# Fitting a helical minibinder to a bacterial alpha/beta hydrolase

A tryptophan in a loop marks this site on a bacterial alpha/beta hydrolase, offering both a broad ring to lean against and a hydrogen-bond donor. The binder set against it was a 64-residue minibinder with three helices.

Target sequence: MTHYFIIPGYQGSGADHWQTWIESTQPNFHRIQQRDWDNPDIEEWADNIDKAIAGYDPESVVLVAHSLGCLTVAEWVKRYNRRVKAALLVAPPDVDVIREKVDDRLVRETPTQRIPFRTTLVASTNDPWMKIERAEYYARNWGSEFINIGEAGHINSLSGYGEWQQGLEILKKLG

Starting binder: MTKEERRKRVEALYAQIESVAKQLRREGGGNPELRKELRRLIWLLMDNSDYEEAREFLRRLARR

The two are predicted to dock like this:
């Protein structure tokens, strides 16, 4: 039986977010808990992934991440060097954009090491946080299947991604 | 949301950012709650913008 772990980004993915829609309409979804969604700590957030999945067979675990949550998964791989069944990585942000525009202490760098399990990276051509070419660069380094879904903004509720059927179909191929 | 509604929201976020940044500077720049709020507002501005609008508003902020 596959268990899905929702890994939100900054502010925790509210009621209108596709992660919330999938969680509320599909069985076996678990949202990762964090101490402070408004004050990210990527190392702490990665530790909480490891704690949340510890009671599950790794081959039954699929991670479902958005935005800063994608960087959290990459950090978790770096720190723990563990495997799970798969991960869906939706709209990772460019660390250089975060450091330059928001806070140079929030994330120092994105790990570029290969992720040792199946991943799919979904990117948007007009994401304000990540140029499509840079997203493809990370996909190559991480070893991810790369899906470009066109002009989808940051793939969040504001860009129209609340009920996201295409995303659910992509996710089911991993589970 | 219409293009005009989104533009109005973005301009309001920019104004809030300017207000918080000014208050932070007046208090010496070290206030952790104002820094947290400023980060939150900049993140919201980016999330509410398309790529070109986000670049324009951030250029405006940098000139301050």
């Amino acid at each position: 039986m596959t268990h899905y772990f929702i890994i939100p980004g900054y502010q925790g993915s509210g009621a209108d977010h596709w992660q919330t829609w999938i969680e509320s309409t599909q069985p076996n979804f678990h949202r990762i808990q964090q101490r402070d969604w408004d004050n990210p700590d990527i190392e702490e957030w990665a530790d909480n992934i490891d704690k949340a999945i510890a009671g599950y067979d790794p081959e039954s675990v699929v991670l479902v991440a958005h935005s800063l949550g994608c960087l959290t998964v990459a950090e978790w791989v770096k720190r723990y060097n563990r495997r799970v069944k798969a991960a869906l990585l939706v709209a990772p942000p460019d660390v250089d954009v975060i450091r330059e525009k928001v806070d140079d202490r929030l994330v120092r760098e994105t790990p570029t090491q290969r992720i040792p399990f199946r991943t799919t990276l979904v990117a948007s051509t007009n994401d304000p946080w990540m140029k499509i070419e840079r997203a493809e660069y990370y996909a190559r380094n991480w070893g991810s299947e790369f899906i470009n879904i066109g002009e989808a903004g940051h793939i969040n509720s504001l860009s129209g991604y609340g009920e996201w059927q295409q995303g659910l179909e992509i996710l089911k191929k991993l589970g | 949301m219409t293009k005009e509604e989104r533009r109005k929201r973005v301009e309001a976020l920019y104004a809030q950012i300017e207000s918080v940044a000014k208050q932070l500077r007046r208090e010496g720049g070290g206030n952790p709650e104002l820094r947290k709020e400023l980060r939150r507002l900049i993140w919201l501005l980016m999330d509410n913008s398309d790529y070109e609008e986000a670049r324009e508003f951030l250029r405006r902020l940098a000139r301050r």

No affinities were measured; every structure and outcome here is a computed prediction.

In the starting model, binder helix 2 made most of the contacts. Its W43 sat among that tryptophan, target W129, and target Y10, I98, V102 and L106. Binder M46 and D47 also met target W129, while binder K36 and R39 formed salt bridges with target D36 and D103, respectively. Each step mutated the best design so far.

## 1. D47→L/R55→L

In the predictions, D47→L/R55→L appeared to compromise binding. Binder D47 had hydrogen-bonded to target W129, and R55, on helix 3, had sat near the like-charged target K101. The variant could not be placed reliably, so its contacts were unknown. Leucine cannot accept the tryptophan's hydrogen bond, a plausible cost, but neither mutation was tested alone. The starting design stayed.

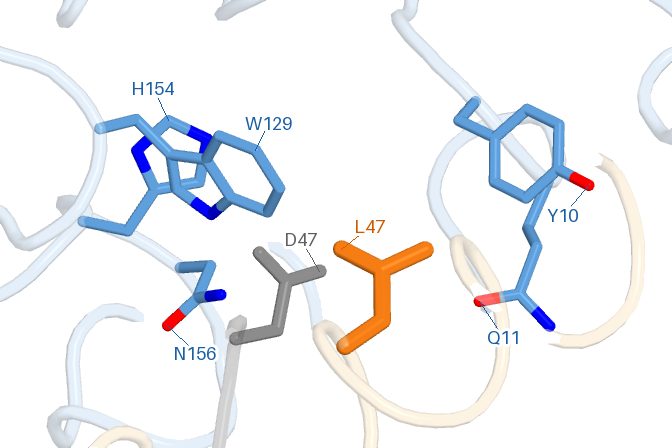
Close-up of D47→L, with the old side chain gray, the new one orange and target Y10, Q11, W129, H154 and N156 blue. Dashes in these pictures mark polar contacts in a single prediction; the text follows the consensus of the predictions, so the two can differ.

## 2. R40→K/N48→A

There was reason to expect that R40→K/N48→A made binding stronger. On helix 2, R40 had only grazed target Y10 and Q11, whereas lysine settled against Q11, as did binder L44. Alanine gave up most of N48's contact with target L158. Perhaps the slimmer lysine fitted this loop better while keeping the positive charge. Both mutations were carried forward.

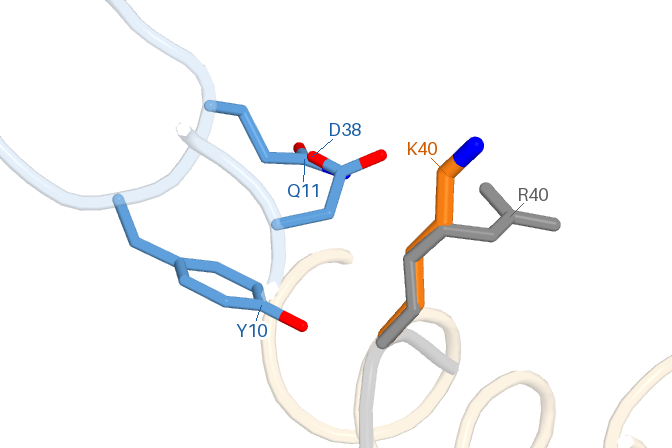
R40→K beside target Y10, Q11 and D38.

## 3. R6→F/K36→A

The R6→F/K36→A variant underperformed the best design so far in predicted binding and was dropped. Position 6, on helix 1, lost only a glancing contact with target L158. On helix 2, alanine removed K36's salt bridge to target D36 and its contact with D38. Leaving that acidic loop without its lysine seemed the likelier cost, despite a new salt bridge from binder R35 to target D103.

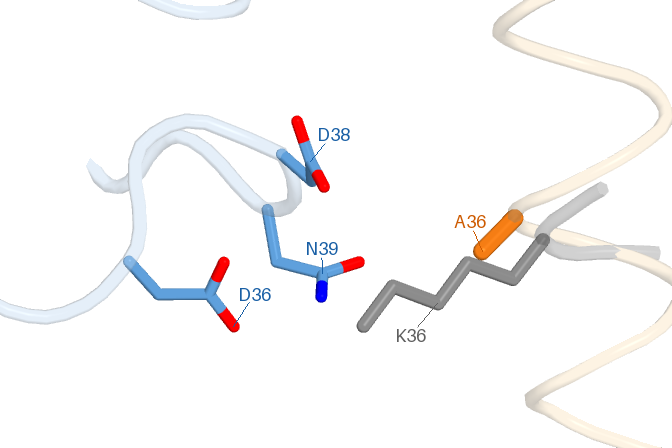
K36→A beside target D36, D38 and N39.

## 4. D47→E/A62→R

Incorporating D47→E/A62→R was predicted to reduce affinity. The longer glutamate kept hydrogen bonds to target W129 and N156 and now lay against W129 and H154. R62, near the end of helix 3, bonded to the backbone of target E100 and K101, where alanine had made no lasting contact. These apparent gains did not explain the result, and the pair was set aside.

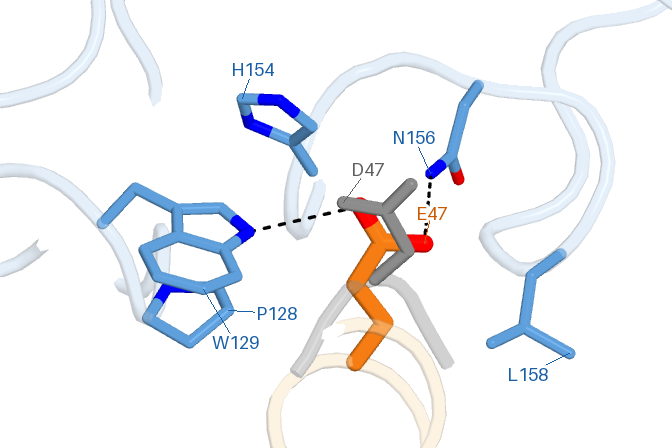
D47→E with target P128, W129, H154, N156 and L158.

## 5. R6→N/A54→V

The computed outcome of R6→N/A54→V for engagement of the target was a loss. Asparagine skimmed target L158 much as arginine had, while valine on helix 3 lost alanine's faint contact with target P128. A beta-branched residue suits a helix less well than alanine, which may have mattered, but the contacts said little. Neither mutation was kept.

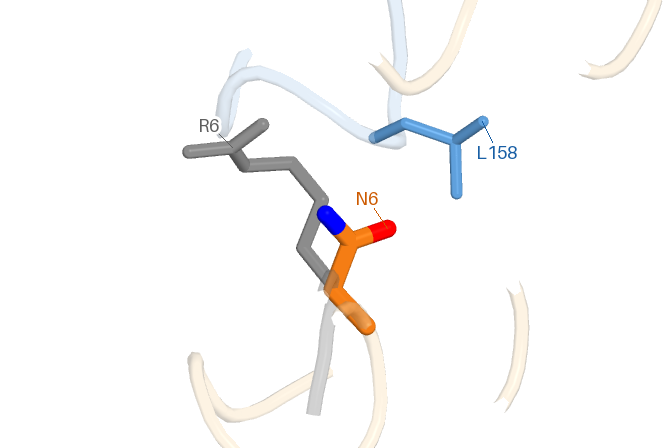
R6→N near target L158.

## 6. M46→F/D47→E

As a variant of the best design so far, M46→F/D47→E was modelled as a weaker binder. Phenylalanine stayed against target W129 but traded methionine's contact with target P128 for K101. Glutamate bonded to target N156 without keeping aspartate's hydrogen bond to W129. In this setting the new neighbours on helix 2 may have been unable to engage the tryptophan together, and the pair was not adopted.

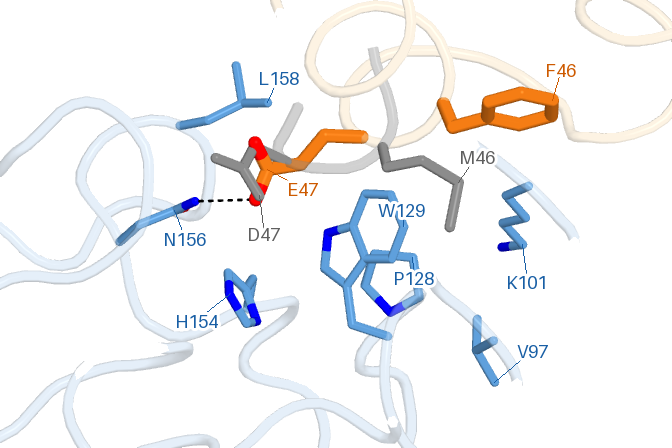
M46→F/D47→E with target K101, P128, W129, H154 and N156.

## 7. L44→Q/Y51→E

According to the calculations, L44→Q/Y51→E appeared to boost binding. L44 on helix 2 had simply rested against target Q11, and glutamine turned that into a hydrogen bond. On helix 3, E51 kept tyrosine's backbone hydrogen bond and packing with target N126, and made a salt bridge of the contact with target K131. Binder I42, A54 and F57 also gained contacts. Better matching of polar partners was a reasonable reading, and both mutations were carried forward.

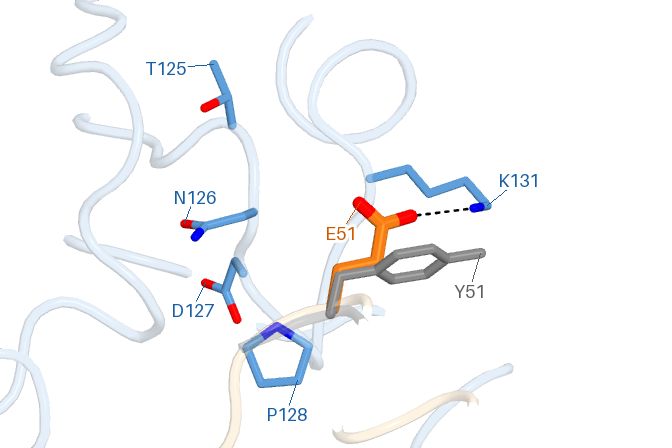
Y51→E beside target N126, D127, P128 and K131.

## 8. E51→N/F57→Y

E51→N/F57→Y could be expected to make binding weaker. Neutral asparagine lost the salt bridge to target K131 and the hold on N126, while tyrosine lost F57's contact with target K101. Binder A54 also left target P128, suggesting that helix 3 had shifted away from that loop. The step 7 design stayed.

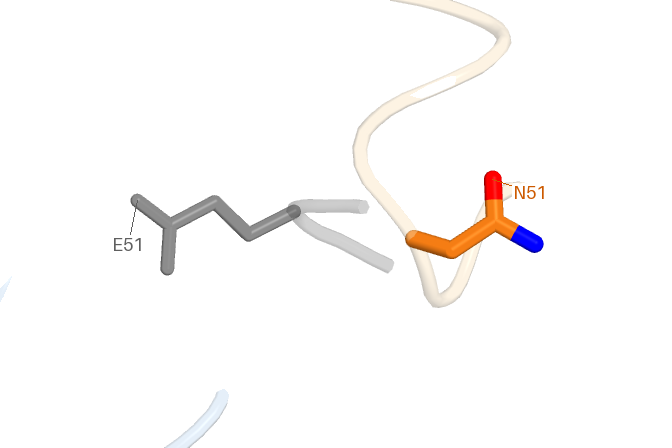
Close-up of E51→N, with the previous binder overlaid on the new pose.

## 9. K40→Y/Q44→E

The K40→Y/Q44→E variant's predicted binding fell far short of the best design so far. In that design, K40 formed a salt bridge with target D38; tyrosine touched D38 and Q11 but offered no charge. E44 still hydrogen-bonded to target Q11. Together the mutations made helix 2 more negative near an acidic loop, a likely penalty, and both were discarded.

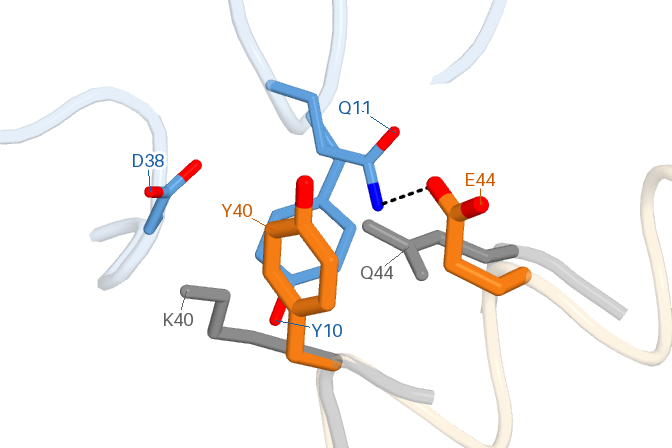
K40→Y/Q44→E beside target Y10, Q11 and D38.

## 10. M1→W/A48→W

Adding M1→W/A48→W was expected to lower affinity. The binder's first residue lost its contact with target L158, which W48 on helix 2 now leaned against. Meanwhile binder D47 lost its backbone bond to target N156, and E51 came away from target N126. The added bulk may have pushed these neighbouring contacts apart, and the pair was dropped.

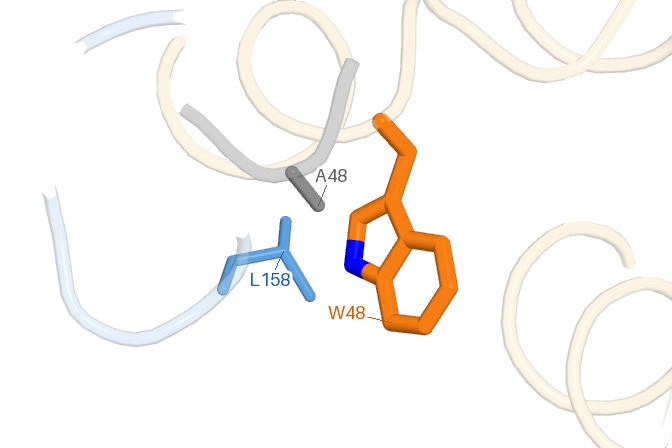
A48→W beside target L158.

## 11. K40→W/M46→W

For K40→W/M46→W, the predicted outcome was a large loss of engagement. W40 lay against target Y10 and Q11 but gave up the salt bridge to D38. W46 gained a bond to the backbone of target K101 and left P128. Binder I42, D47 and E51 also lost contacts, as though the large rings kept the helices from seating properly. Neither was retained.

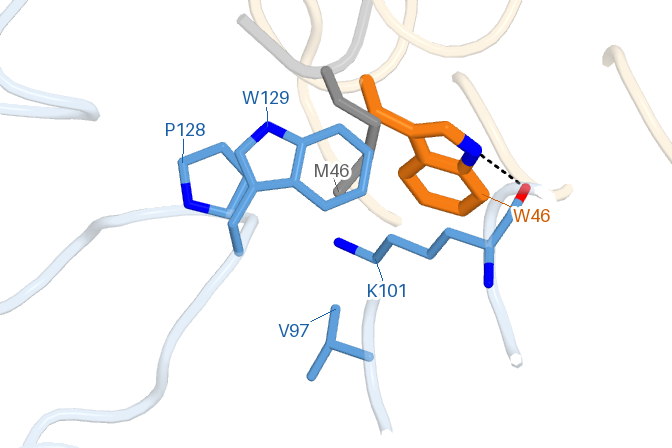
M46→W with target V97, K101, P128 and W129.

## 12. R6→F/F57→Q

Compared with the best design so far, R6→F/F57→Q was a weaker binder in the predictions. F6 found no stable partner, and glutamine lost the contact that F57's ring had made with target K101. Binder E51 and A54 also slipped from target N126 and P128, so a loosened helix 3 was a possible cause. The variant was set aside.

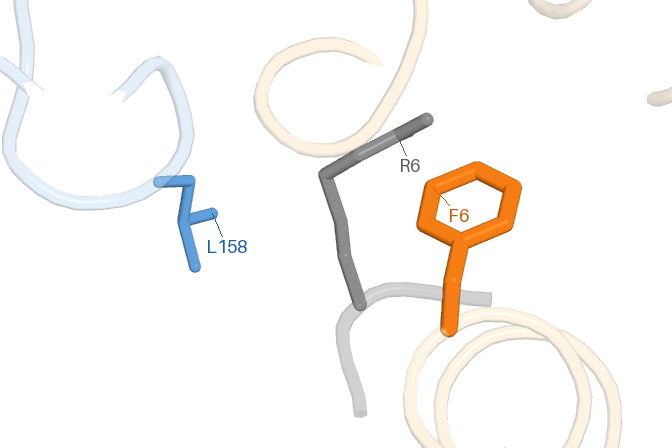
R6→F near target L158.

## 13. R6→F/R35→A

In the models, R6→F/R35→A appeared to impair binding. F6 only brushed target L158, as arginine had. Alanine on helix 2 removed a positive charge near target R105, which might have eased repulsion, yet binder D47 and E51 lost their backbone bonds to target N156 and N126. The local changes offered no clear explanation, and the step 7 design stayed.

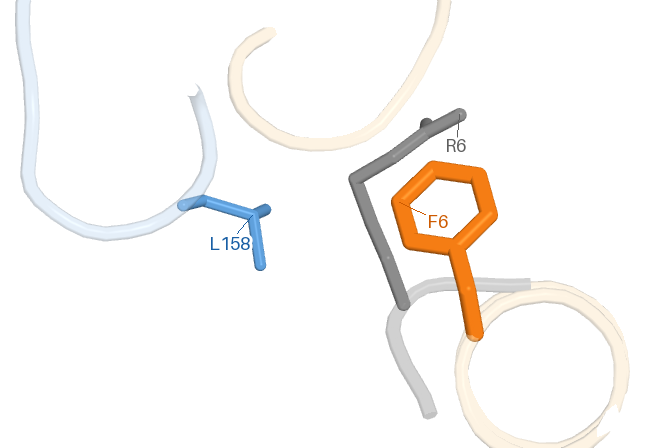
R6→F shown with target L158.

## 14. M46→F/D47→E

There was reason to expect that M46→F/D47→E, now made alongside Q44 and E51, strengthened binding. F46 again exchanged target P128 for K101 while staying on W129. This time E47 hydrogen-bonded to both target W129 and N156 and lay against W129 and H154. Binder E51 left target N126 for a salt bridge with K101, and binder R55 paired with target E100.

The same mutations had fared worse in step 6, so their value evidently depended on L44→Q/Y51→E, perhaps because E51 could secure the new arrangement. Both were carried forward.

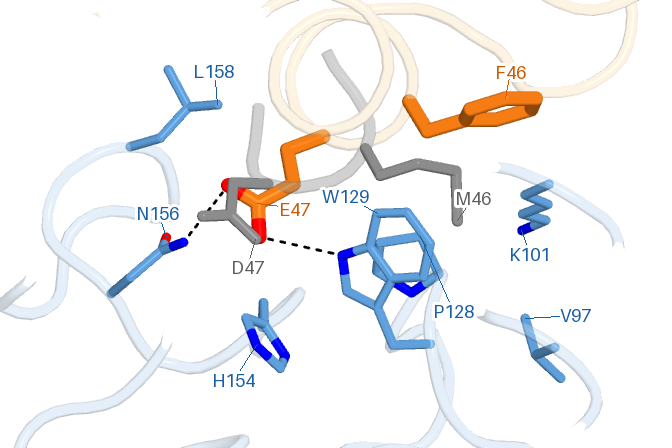
M46→F/D47→E among target K101, P128, W129, H154 and N156.

## 15. K36→S/I42→K

The K36→S/I42→K variant badly underperformed the best design so far in computed binding. Serine hydrogen-bonded to target N39 but lost the salt bridge to target D36. K42, also on helix 2, still touched target V102, placing a charged residue against a hydrophobic one. Either could have hurt, and the salt bridges from helix 3 disappeared too. The pair was rejected.

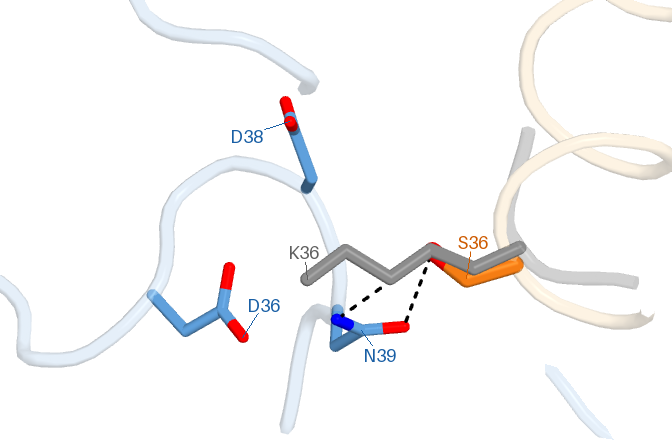
K36→S beside target D36, D38 and N39.

## 16. R55→D/R63→A

Introducing R55→D/R63→A into helix 3 was predicted to reduce affinity. Aspartate turned a like-charge encounter with target K101 into a salt bridge but surrendered arginine's bridge to target E100. Binder E47 also lost touch with target H154, while position 63 had no lasting contact either way. The E100 pairing may have been the more valuable one, and neither mutation was kept.

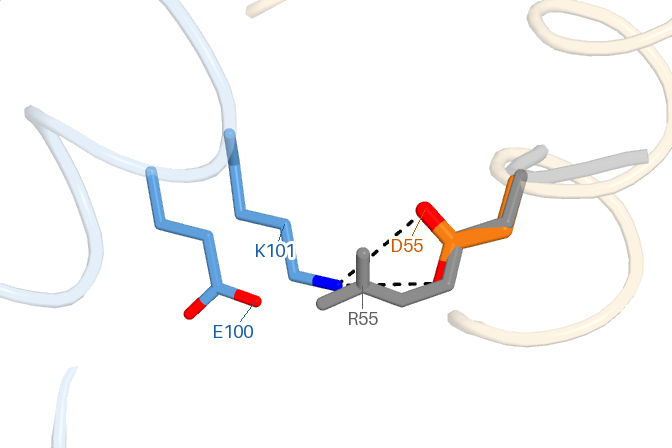
R55→D beside target E100 and K101.

## 17. K3→P/R55→D

The modelled result of K3→P/R55→D was a loss of engagement. D55 again swapped target E100 for K101, and position 3, at the start of helix 1, stayed off the interface. A repeated loss with a different companion pointed toward R55→D, although an effect of proline on the helix could not be excluded. The step 14 design stayed.

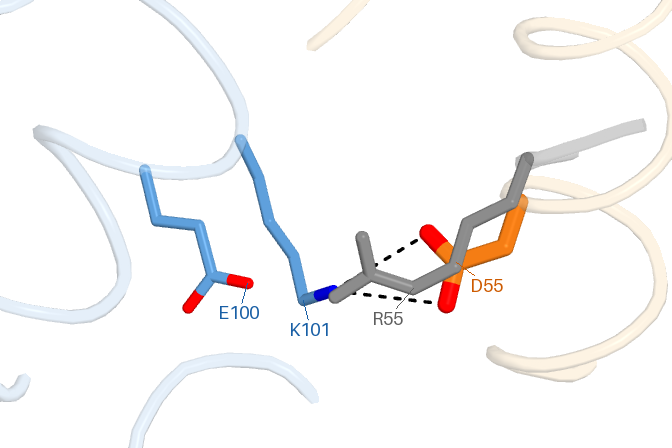
R55→D shown with target E100 and K101.

## 18. S19→A/A54→Y

As a variant of the best design so far, S19→A/A54→Y was predicted to be a much weaker binder. Position 19 on helix 1 held no target contact before or after. Unlike alanine, Y54 reached target K101 and bonded to its backbone, but binder E51 and R55 lost their salt bridges. The ring probably displaced its charged neighbours on helix 3, and the variant was discarded.

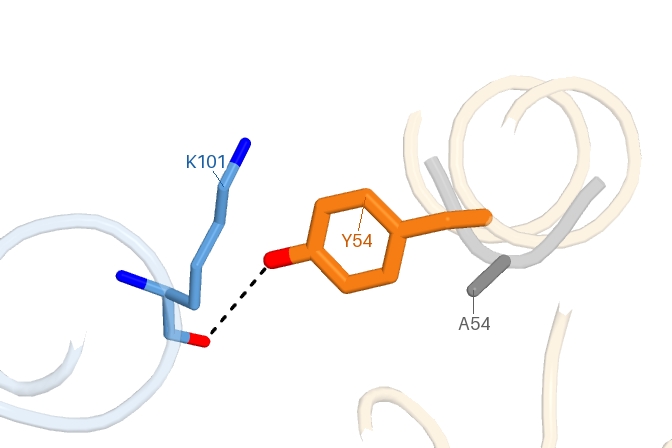
A54→Y beside target K101.

## 19. K36→S/A54→Y

By the same calculations, K36→S/A54→Y appeared to compromise binding severely. Serine bonded to target N39 and the backbone of D38 in place of lysine's salt bridge to target D36. Y54 again pressed on target K101, and the bridges from binder E51 and R55 again vanished. The new contacts seemed poor substitutes for charge pairs, and neither mutation was kept.

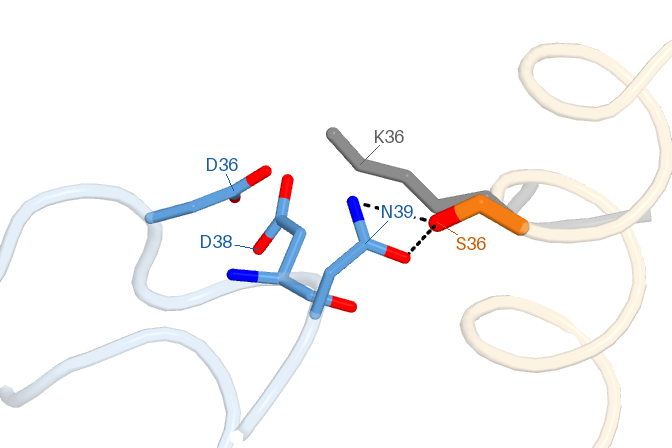
K36→S shown with target D36, D38 and N39.

## The resulting design and what the target wants

The best design overall came from step 14 and carried R40→K/L44→Q/M46→F/D47→E/N48→A/Y51→E. It was predicted to bind far better than the start, with a confidently modelled interface.

Final binder: MTKEERRKRVEALYAQIESVAKQLRREGGGNPELRKELRKLIWQLFEASDEEEAREFLRRLARR

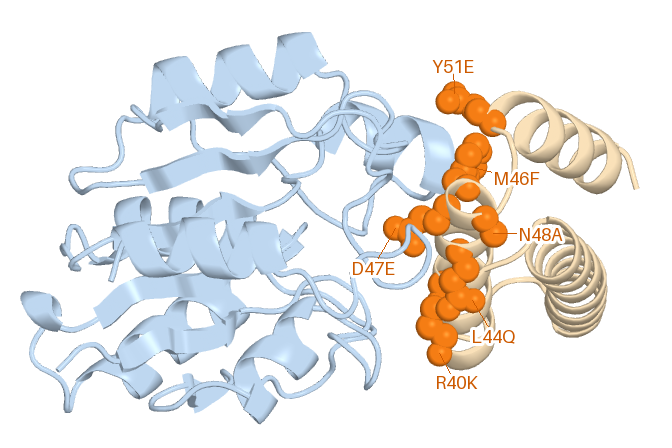
The whole final complex, with the target pale blue, the binder pale orange and side chains that differ from the start as orange spheres.

The predictions favored a hydrophobic centre on binder helix 2: W43 among target Y10, I98, L106 and W129, I42 against target V102, and F46 against target K101 and W129. Beside it they favored polar partners, with E47 bonding to target W129 and N156, and Q44 to target Q11. F46 and E47 helped as a pair only once Q44 and E51 were present.

Around that centre, the models favored complementary charges. Binder K36, K40 and R39 met target D36, D38 and D103, respectively, while on helix 3, E51 met target K101 and R55 met target E100. Binder R39 and W43 were never mutated, so their importance rests on contacts alone.

Since mutations always came in pairs, the warnings are inferences too. The predictions disfavored removing the binder's lysines at 36 and 40, putting a charge at 42, reversing the charge at 55, and placing tryptophan at 46 or 48 or tyrosine at 54. Bulky side chains often gained contacts of their own, but predicted binding fell when the surrounding salt bridges and hydrogen bonds were lost in exchange.